Biochemist: The target is a thioredoxin-related protein from Arcticibacter, with this sequence: MMGVRANLTRLYIPMYIFFGWVLISSSGVKAQTRPLDFKNLQDSMTVQPKPVLLLLSTDWCVYCKMQKFQIRRNKKFQKNSAHFYYAEINAEAKEPLKFKGRTYRFLPNGKSSGVHELAVALGKHNGTLAYPTWVIMDKDLNILYRHSGVLAKQDLQLLTESLMKLNK

The starting minibinder is: QEKRQRRKALLKIIAILAAYMAKEFAKSSGDGSSSKEAKKLKKLSSLASQIAKAAENGEDAAPIFKRFLKIL

In silico complex, binder last:
Amino acid sequence: MMGVRANLTRLYIPMYIFFGWVLISSSGVKAQTRPLDFKNLQDSMTVQPKPVLLLLSTDWCVYCKMQKFQIRRNKKFQKNSAHFYYAEINAEAKEPLKFKGRTYRFLPNGKSSGVHELAVALGKHNGTLAYPTWVIMDKDLNILYRHSGVLAKQDLQLLTESLMKLNK
Amino acid sequence: QEKRQRRKALLKIIAILAAYMAKEFAKSSGDGSSSKEAKKLKKLSSLASQIAKAAENGEDAAPIFKRFLKIL
């Protein structure tokens, strides 16, 4: 006969031990800009409208990797990041994405290839979708401009300064 | 070098942004009774036009755009 009446004490301990653990997790504040998860963009825009910088990329794109590396080390980009949302879309991502009330999906176009509908809808211009592509949007998610290619450090700095002024 | 093509893309970006910002400034001050704001809008519109012309001509508009941002 297994007389296991164990585990009533389990309910009492987690409350204040959990409190102690939260306090040990030090919150060293670092001004780092991480990409906003794109699926959270529209909710964030509802809370606080801001201009949007969107980077369309793939995992195999060398220039995209160079661009992302430069962004992580661009102090003016990070300083101004309170004034815009920075988001990324992997153009070969498989999960569905919602944007402006529509659902966009990955579209296979071969055995192991394809492209996400939303990357095409936002980034295709002049008949092609190149990587990287920057999409610049206003506070209402209207596309102001599409730029194919890497933006140099100084051009990104000027762009983010402009978005700071636009956010006022 | 690809300097000209990079400048051409940047010129288009700042021309579009300058025009957009002048339009947004006009909307936010659009009840327009302040002569100071009307004067500022006139300056911004003039600079936006100069930026657009420089971009069309392939000229460096970055100094003009920096002046535009300083006024804004």

Structural biologist: None of these binders has been made or assayed, so all structures and effects on binding are predictions.

Biochemist: What does K12E do, in the binder's first helix?

Structural biologist: It is predicted to be neutral. The lysine only grazes Y145 on a target strand, whereas the glutamate rests against that tyrosine and forms a hydrogen bond with it. An exposed hydrogen bond may gain little over the bonds both groups could make with water. The starting sequence remains the baseline.

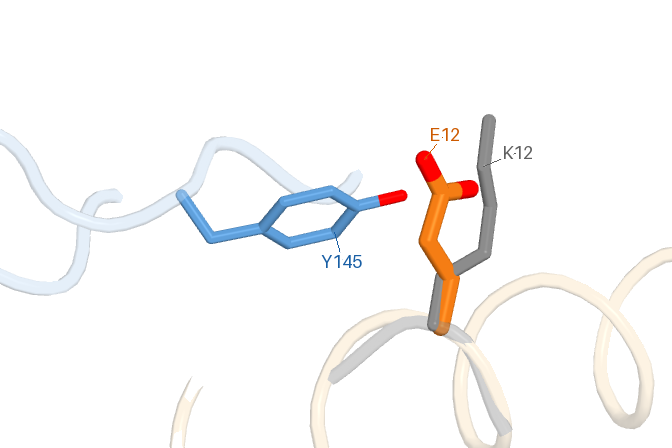
K12E beside target Y145, with the old side chain in gray, the new one in orange and the target in blue. Dashes in these pictures mark polar contacts in a single prediction; the text counts only contacts that most of the models share.

Biochemist: And I14F, in the same helix?

Structural biologist: That is predicted to boost binding greatly. Isoleucine hardly reaches L158 on the target's helix, but phenylalanine settles against it. The larger ring probably buries more of that nonpolar surface, enough to outweigh the loss of packing between binder L69 and target K165. I14F is carried forward as the new baseline.

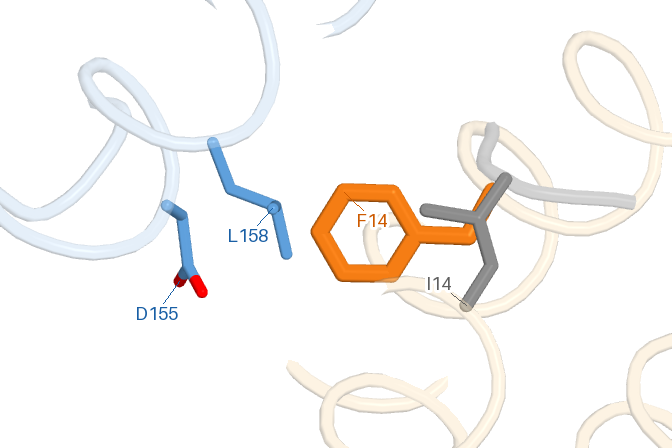
I14F with target residues D155 and L158.

Biochemist: How does R6L fare, near the binder's N terminus?

Structural biologist: It ranks worse and is dropped. Neither arginine nor leucine makes a consistent contact with the target, so the contacts don't explain the result. An exposed position may simply be a poor place for a greasy side chain.

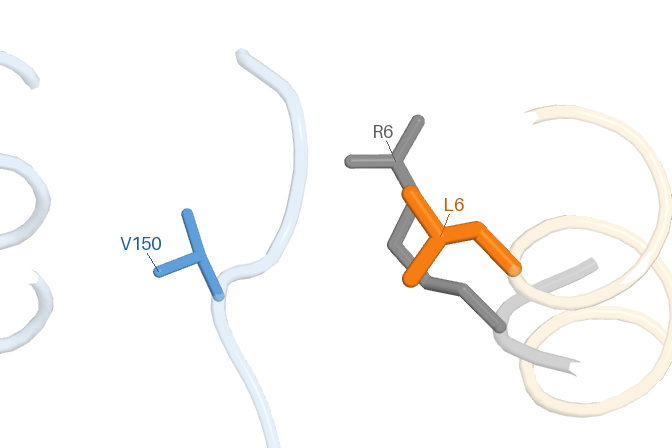
R6L with target residue V150.

Biochemist: What about L17V, further along the first helix?

Structural biologist: Predicted binding is sharply reduced, and we keep leucine. In the baseline it lightly touches target L144, L159 and S162, spanning a strand and the helix. With valine, the binder has no reliable placement on the target. Valine is shorter and less suited to helices, and either property could matter.

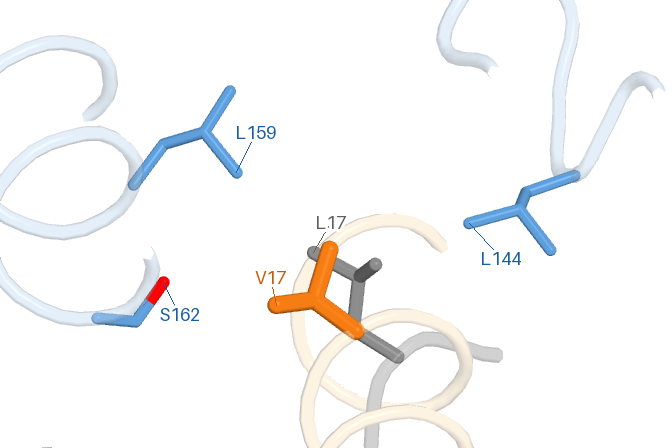
L17V with target residues L144, L159 and S162.

Biochemist: What happens with L17A?

Structural biologist: It too is predicted to be strongly deleterious, and is discarded. Again no trustworthy complex emerges. Alanine is very comfortable in a helix, so helix preference alone cannot account for both results. I infer that leucine fills space between the target's strand and helix, and matters more than its light contacts suggest.

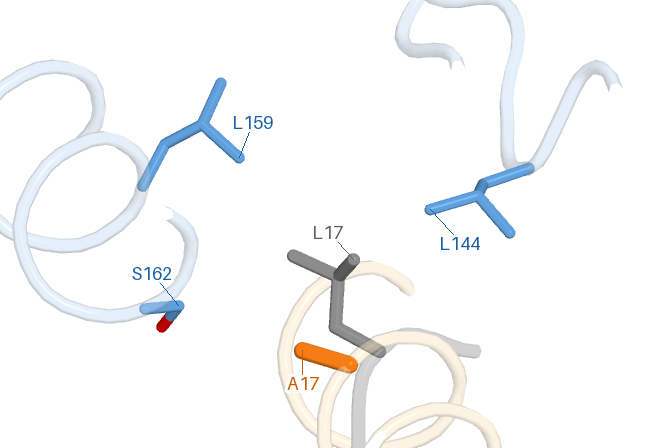
L17A with target residues L144, L159 and S162.

Biochemist: Back at binder position 6, what does R6S give?

Structural biologist: Predicted binding is essentially unchanged, so the baseline stands. Serine just brushes target H147, where arginine has no lasting contact. The long, positively charged side chain thus seems dispensable. Taken with R6L, this suggests that the position accepts polar residues more readily than a hydrophobic one.

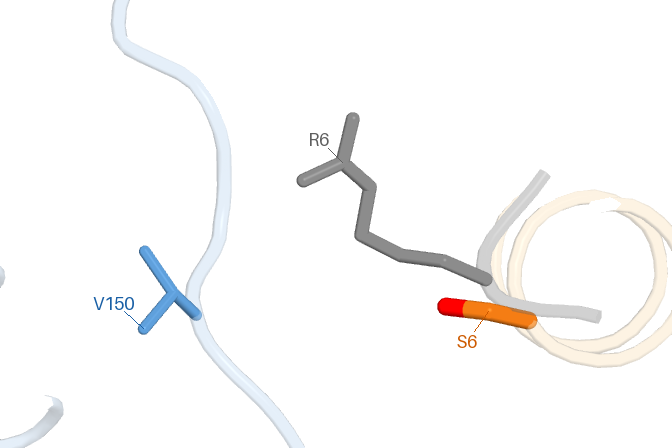
R6S with target residue V150.

Biochemist: What is the effect of F14G?

Structural biologist: The design ranks far worse, and phenylalanine stays. Glycine removes the ring that lies against target L158, and the binding arrangement becomes uncertain. It also makes a helix more flexible, so the penalty may combine lost nonpolar contact with a less stable first helix.

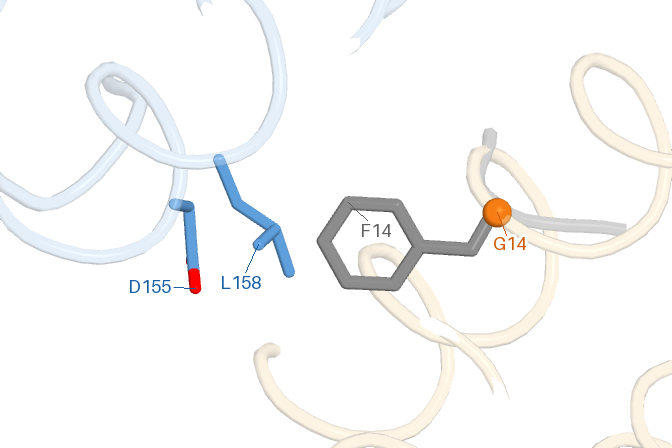
F14G with target residues D155 and L158.

Biochemist: Moving to the binder's third helix, what about F65S?

Structural biologist: It is predicted to diminish binding severely, so it is set aside. F65 sits against target L158 and S162, and with serine the prediction cannot settle on a bound position. A small hydroxyl-bearing side chain cannot cover the same surface. Binder F14 and F65 both meet L158, which suggests that they enclose it together from separate helices.

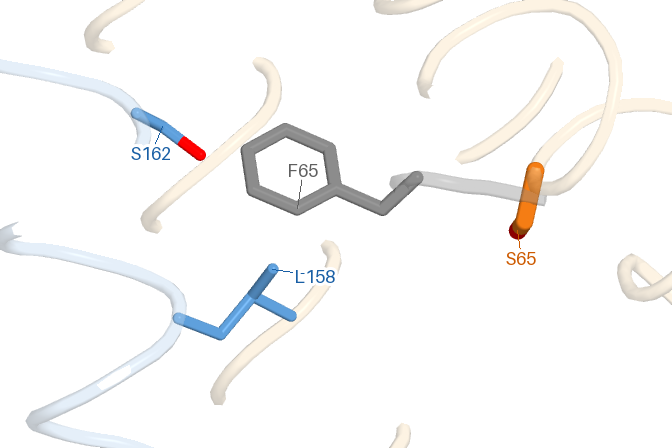
F65S with target residues L158 and S162.

Biochemist: How does M21Y come out, in the first helix?

Structural biologist: Predicted binding is reduced, and we retain methionine. It lies against target S162 and L166. Tyrosine keeps both contacts and adds hydrogen bonds to the side chain and backbone of S162, but neighboring binder Y20 loses its packing against target D138. The rigid ring may fit less easily than flexible methionine, disturbing its neighbor at a cost the new bonds don't repay.

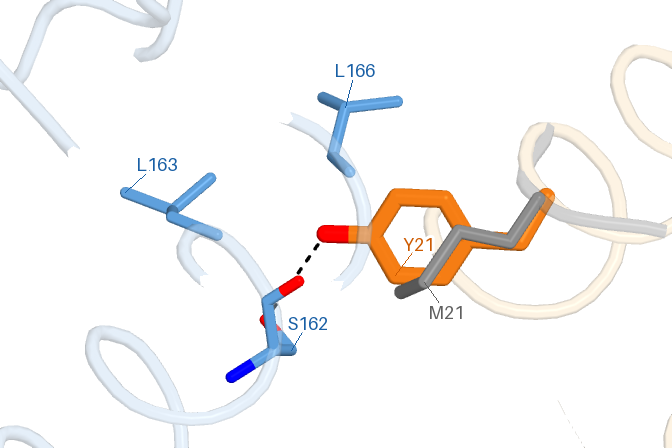
M21Y with target residues S162, L163 and L166.

Biochemist: And Y20L, next door?

Structural biologist: That ranks much worse and is not kept. The tyrosine forms a hydrogen bond with D138 in a target loop, and nestles against that residue, L144 and L166. With leucine, there is no dependable model of the complex. Tyrosine seems suited to this mixed site, offering a ring to the leucines and a hydroxyl to the aspartate. The substitution removes both, so their contributions can't be separated.

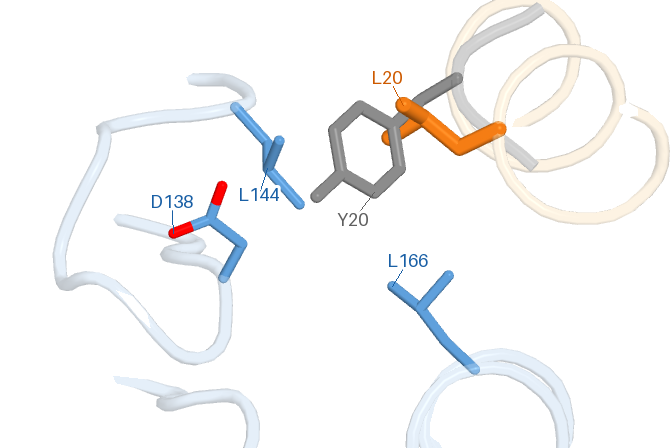
Y20L with target residues D138, L144 and L166.

Biochemist: What does K66Y do in the third helix?

Structural biologist: It is predicted to be deleterious, so lysine remains. Both side chains lean on target L158, and the contacts offer no clear reason for the difference. Lysine can lay its hydrocarbon stem against a leucine while leaving its charge in water, perhaps favorably near target E161, but that is conjecture.

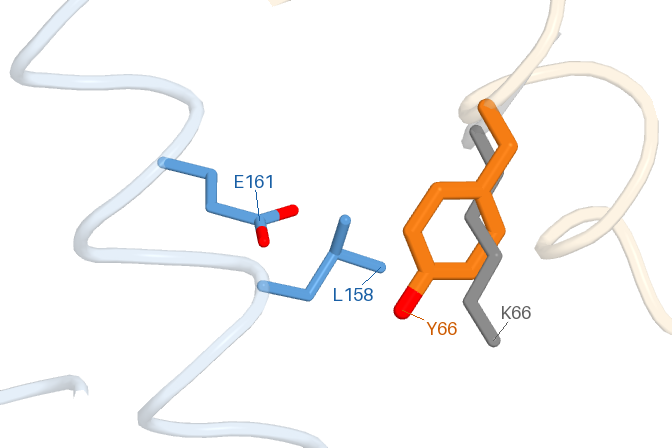
K66Y with target residues L158 and E161.

Biochemist: What about L17I in the first helix?

Structural biologist: It ranks worse, though less drastically than valine or alanine, and leucine stays. Isoleucine keeps faint contacts with target L159 and S162 but exchanges L144 for I136, while binder K12 loses its packing against target Y145. Since isoleucine matches leucine in size, the series suggests that bulk helps preserve the complex and that leucine's branching gives the better fit.

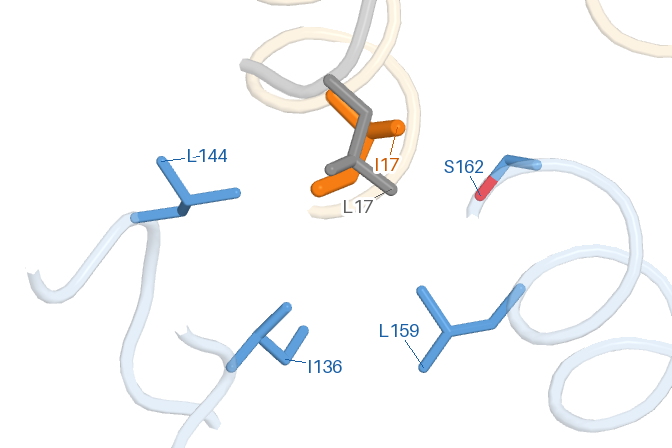
L17I with target residues I136, L144, L159 and S162.

Biochemist: What comes of L72D, at the binder's C terminus?

Structural biologist: It is predicted to be neutral, leaving the baseline as it is. The leucine, just beyond the third helix, only skims target K165. Aspartate makes no persistent contact, so no stable salt bridge appears despite the opposite charges. This end of the chain seems to contribute little.

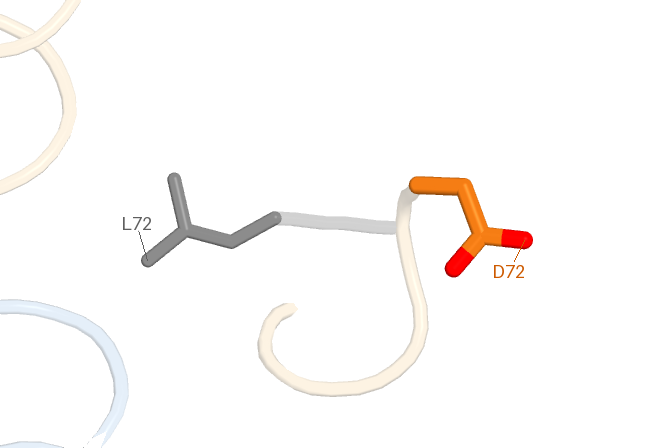
L72D, with the old binder laid onto the new pose.

Biochemist: And L69K, a little earlier in the chain?

Structural biologist: That is predicted to diminish binding, and is left behind. In the baseline, L69 in the third helix rests against target E161 and S162, and its backbone forms a hydrogen bond with K165. Lysine holds none of these contacts, and the binder sits differently on the target. Leucine probably helps seat this helix, although the shifted pose makes a purely local explanation uncertain.

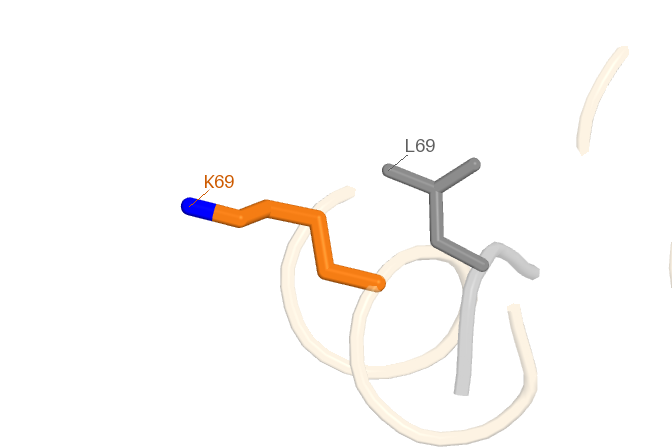
L69K, with the old binder laid onto the new pose.

Biochemist: How does I16K do, in the first helix?

Structural biologist: Predicted binding is reduced, so we stay with isoleucine. It presses against target Y145, whereas lysine gives up that contact and only glances off L144. A compact nonpolar side chain appears to suit the tyrosine ring better than a flexible one whose charged tip favors water.

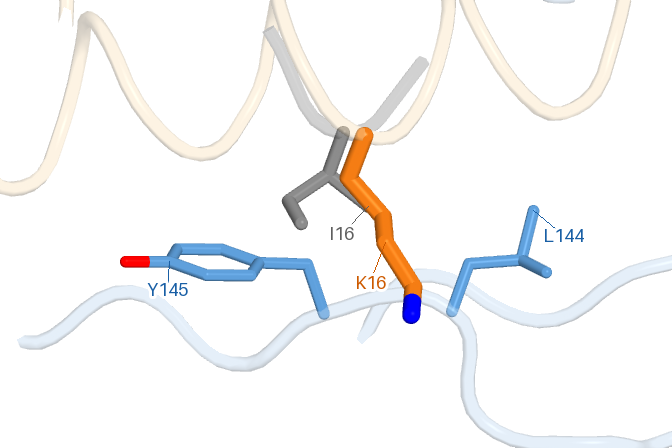
I16K with target residues L144 and Y145.

Biochemist: What about I13L, one helical turn earlier?

Structural biologist: It is predicted to be beneficial. Isoleucine contacts target Y145 and H147, while leucine keeps only Y145, so the contacts alone don't explain the gain. Leucine branches farther from the backbone and is generally better in helices, which may let it sit against the target's strand with less strain. The baseline now carries I13L together with I14F.

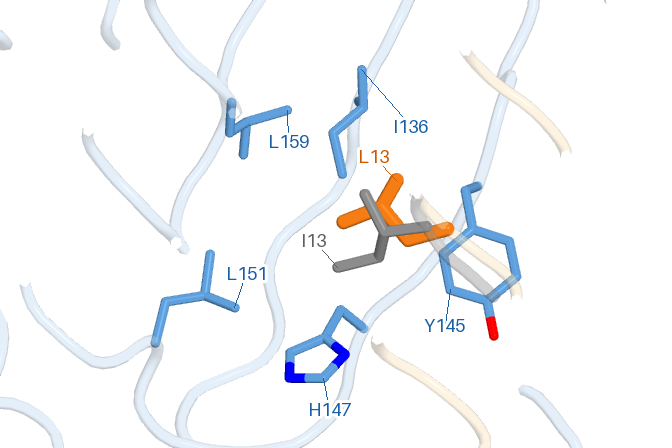
I13L with target residues I136, Y145, H147, L151 and L159.

Biochemist: On that baseline, what does K66Y do?

Structural biologist: It again ranks worse and is not adopted. As before, lysine and tyrosine each lie against target L158, so tyrosine gains no new partner. The same outcome in both backgrounds supports a preference for lysine over tyrosine here, though the cause remains unclear.

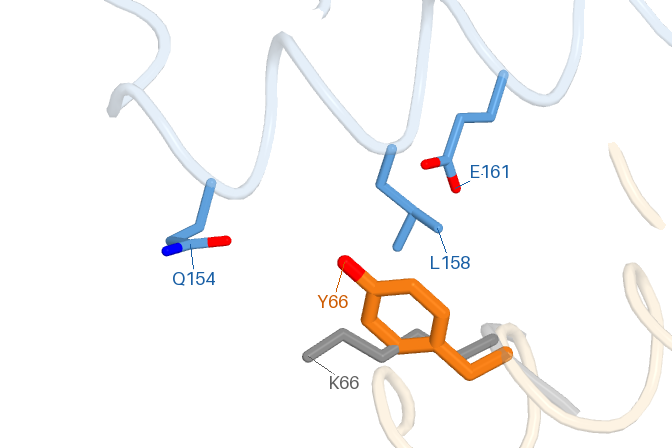
K66Y with target residues Q154, L158 and E161.

Biochemist: What is the result of L10I, in the first helix?

Structural biologist: Predicted binding is improved, and the substitution joins the baseline. Leucine rests against target D155. Isoleucine keeps that contact and also meets H147 on the strand and L151 in a loop, while binder F14 gains a contact with D155. Branching close to the backbone seems to fit this corner better, even though position 13 favors the opposite exchange.

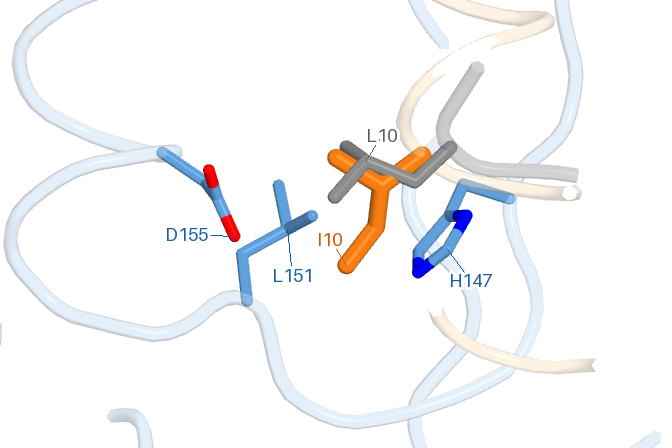
L10I with target residues H147, L151 and D155.

Biochemist: Which design comes out best overall?

Structural biologist: The one combining L10I, I13L and I14F. It ranks far better than the start and has a confidently predicted interface. Its sequence is: QEKRQRRKAILKLFAILAAYMAKEFAKSSGDGSSSKEAKKLKKLSSLASQIAKAAENGEDAAPIFKRFLKIL

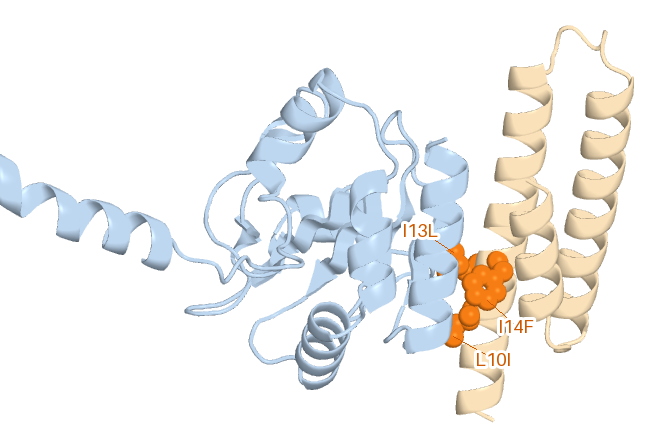
The whole final complex, with the target in pale blue, the binder in pale orange and the side chains that differ from the start as orange spheres.

Biochemist: So what does this target want from a binder?

Structural biologist: The predictions favor closely fitted, mostly nonpolar side chains covering the target's helix and neighboring strand. On the binder's first helix, they favor isoleucine at 10 against target H147, L151 and D155, and phenylalanine at 14 against D155 and L158. Leucine at 13 and isoleucine at 16 cover target Y145, while leucine at 17 lies between strand and helix. Tyrosine at 20 pairs a hydrogen bond to target D138 with contacts to L144 and L166, and flexible methionine at 21 meets S162.

On the binder's third helix, they favor phenylalanine at 65 against target L158 and S162, lysine at 66 beside L158, and leucine at 69 against E161 and S162. There is more freedom at binder positions 6, 12 and 72, where serine, glutamate and aspartate, respectively, are predicted to be neutral.

They argue most strongly against smaller side chains at binder positions 14, 17, 20 and 65. They also disfavor lysine at 16 or 69, tyrosine at 21 or 66, and leucine at 6. The added hydrogen bonds at 12 and 21 bring no predicted gain, so the first thing to seek is hydrophobic shape, down to the choice between leucine and isoleucine.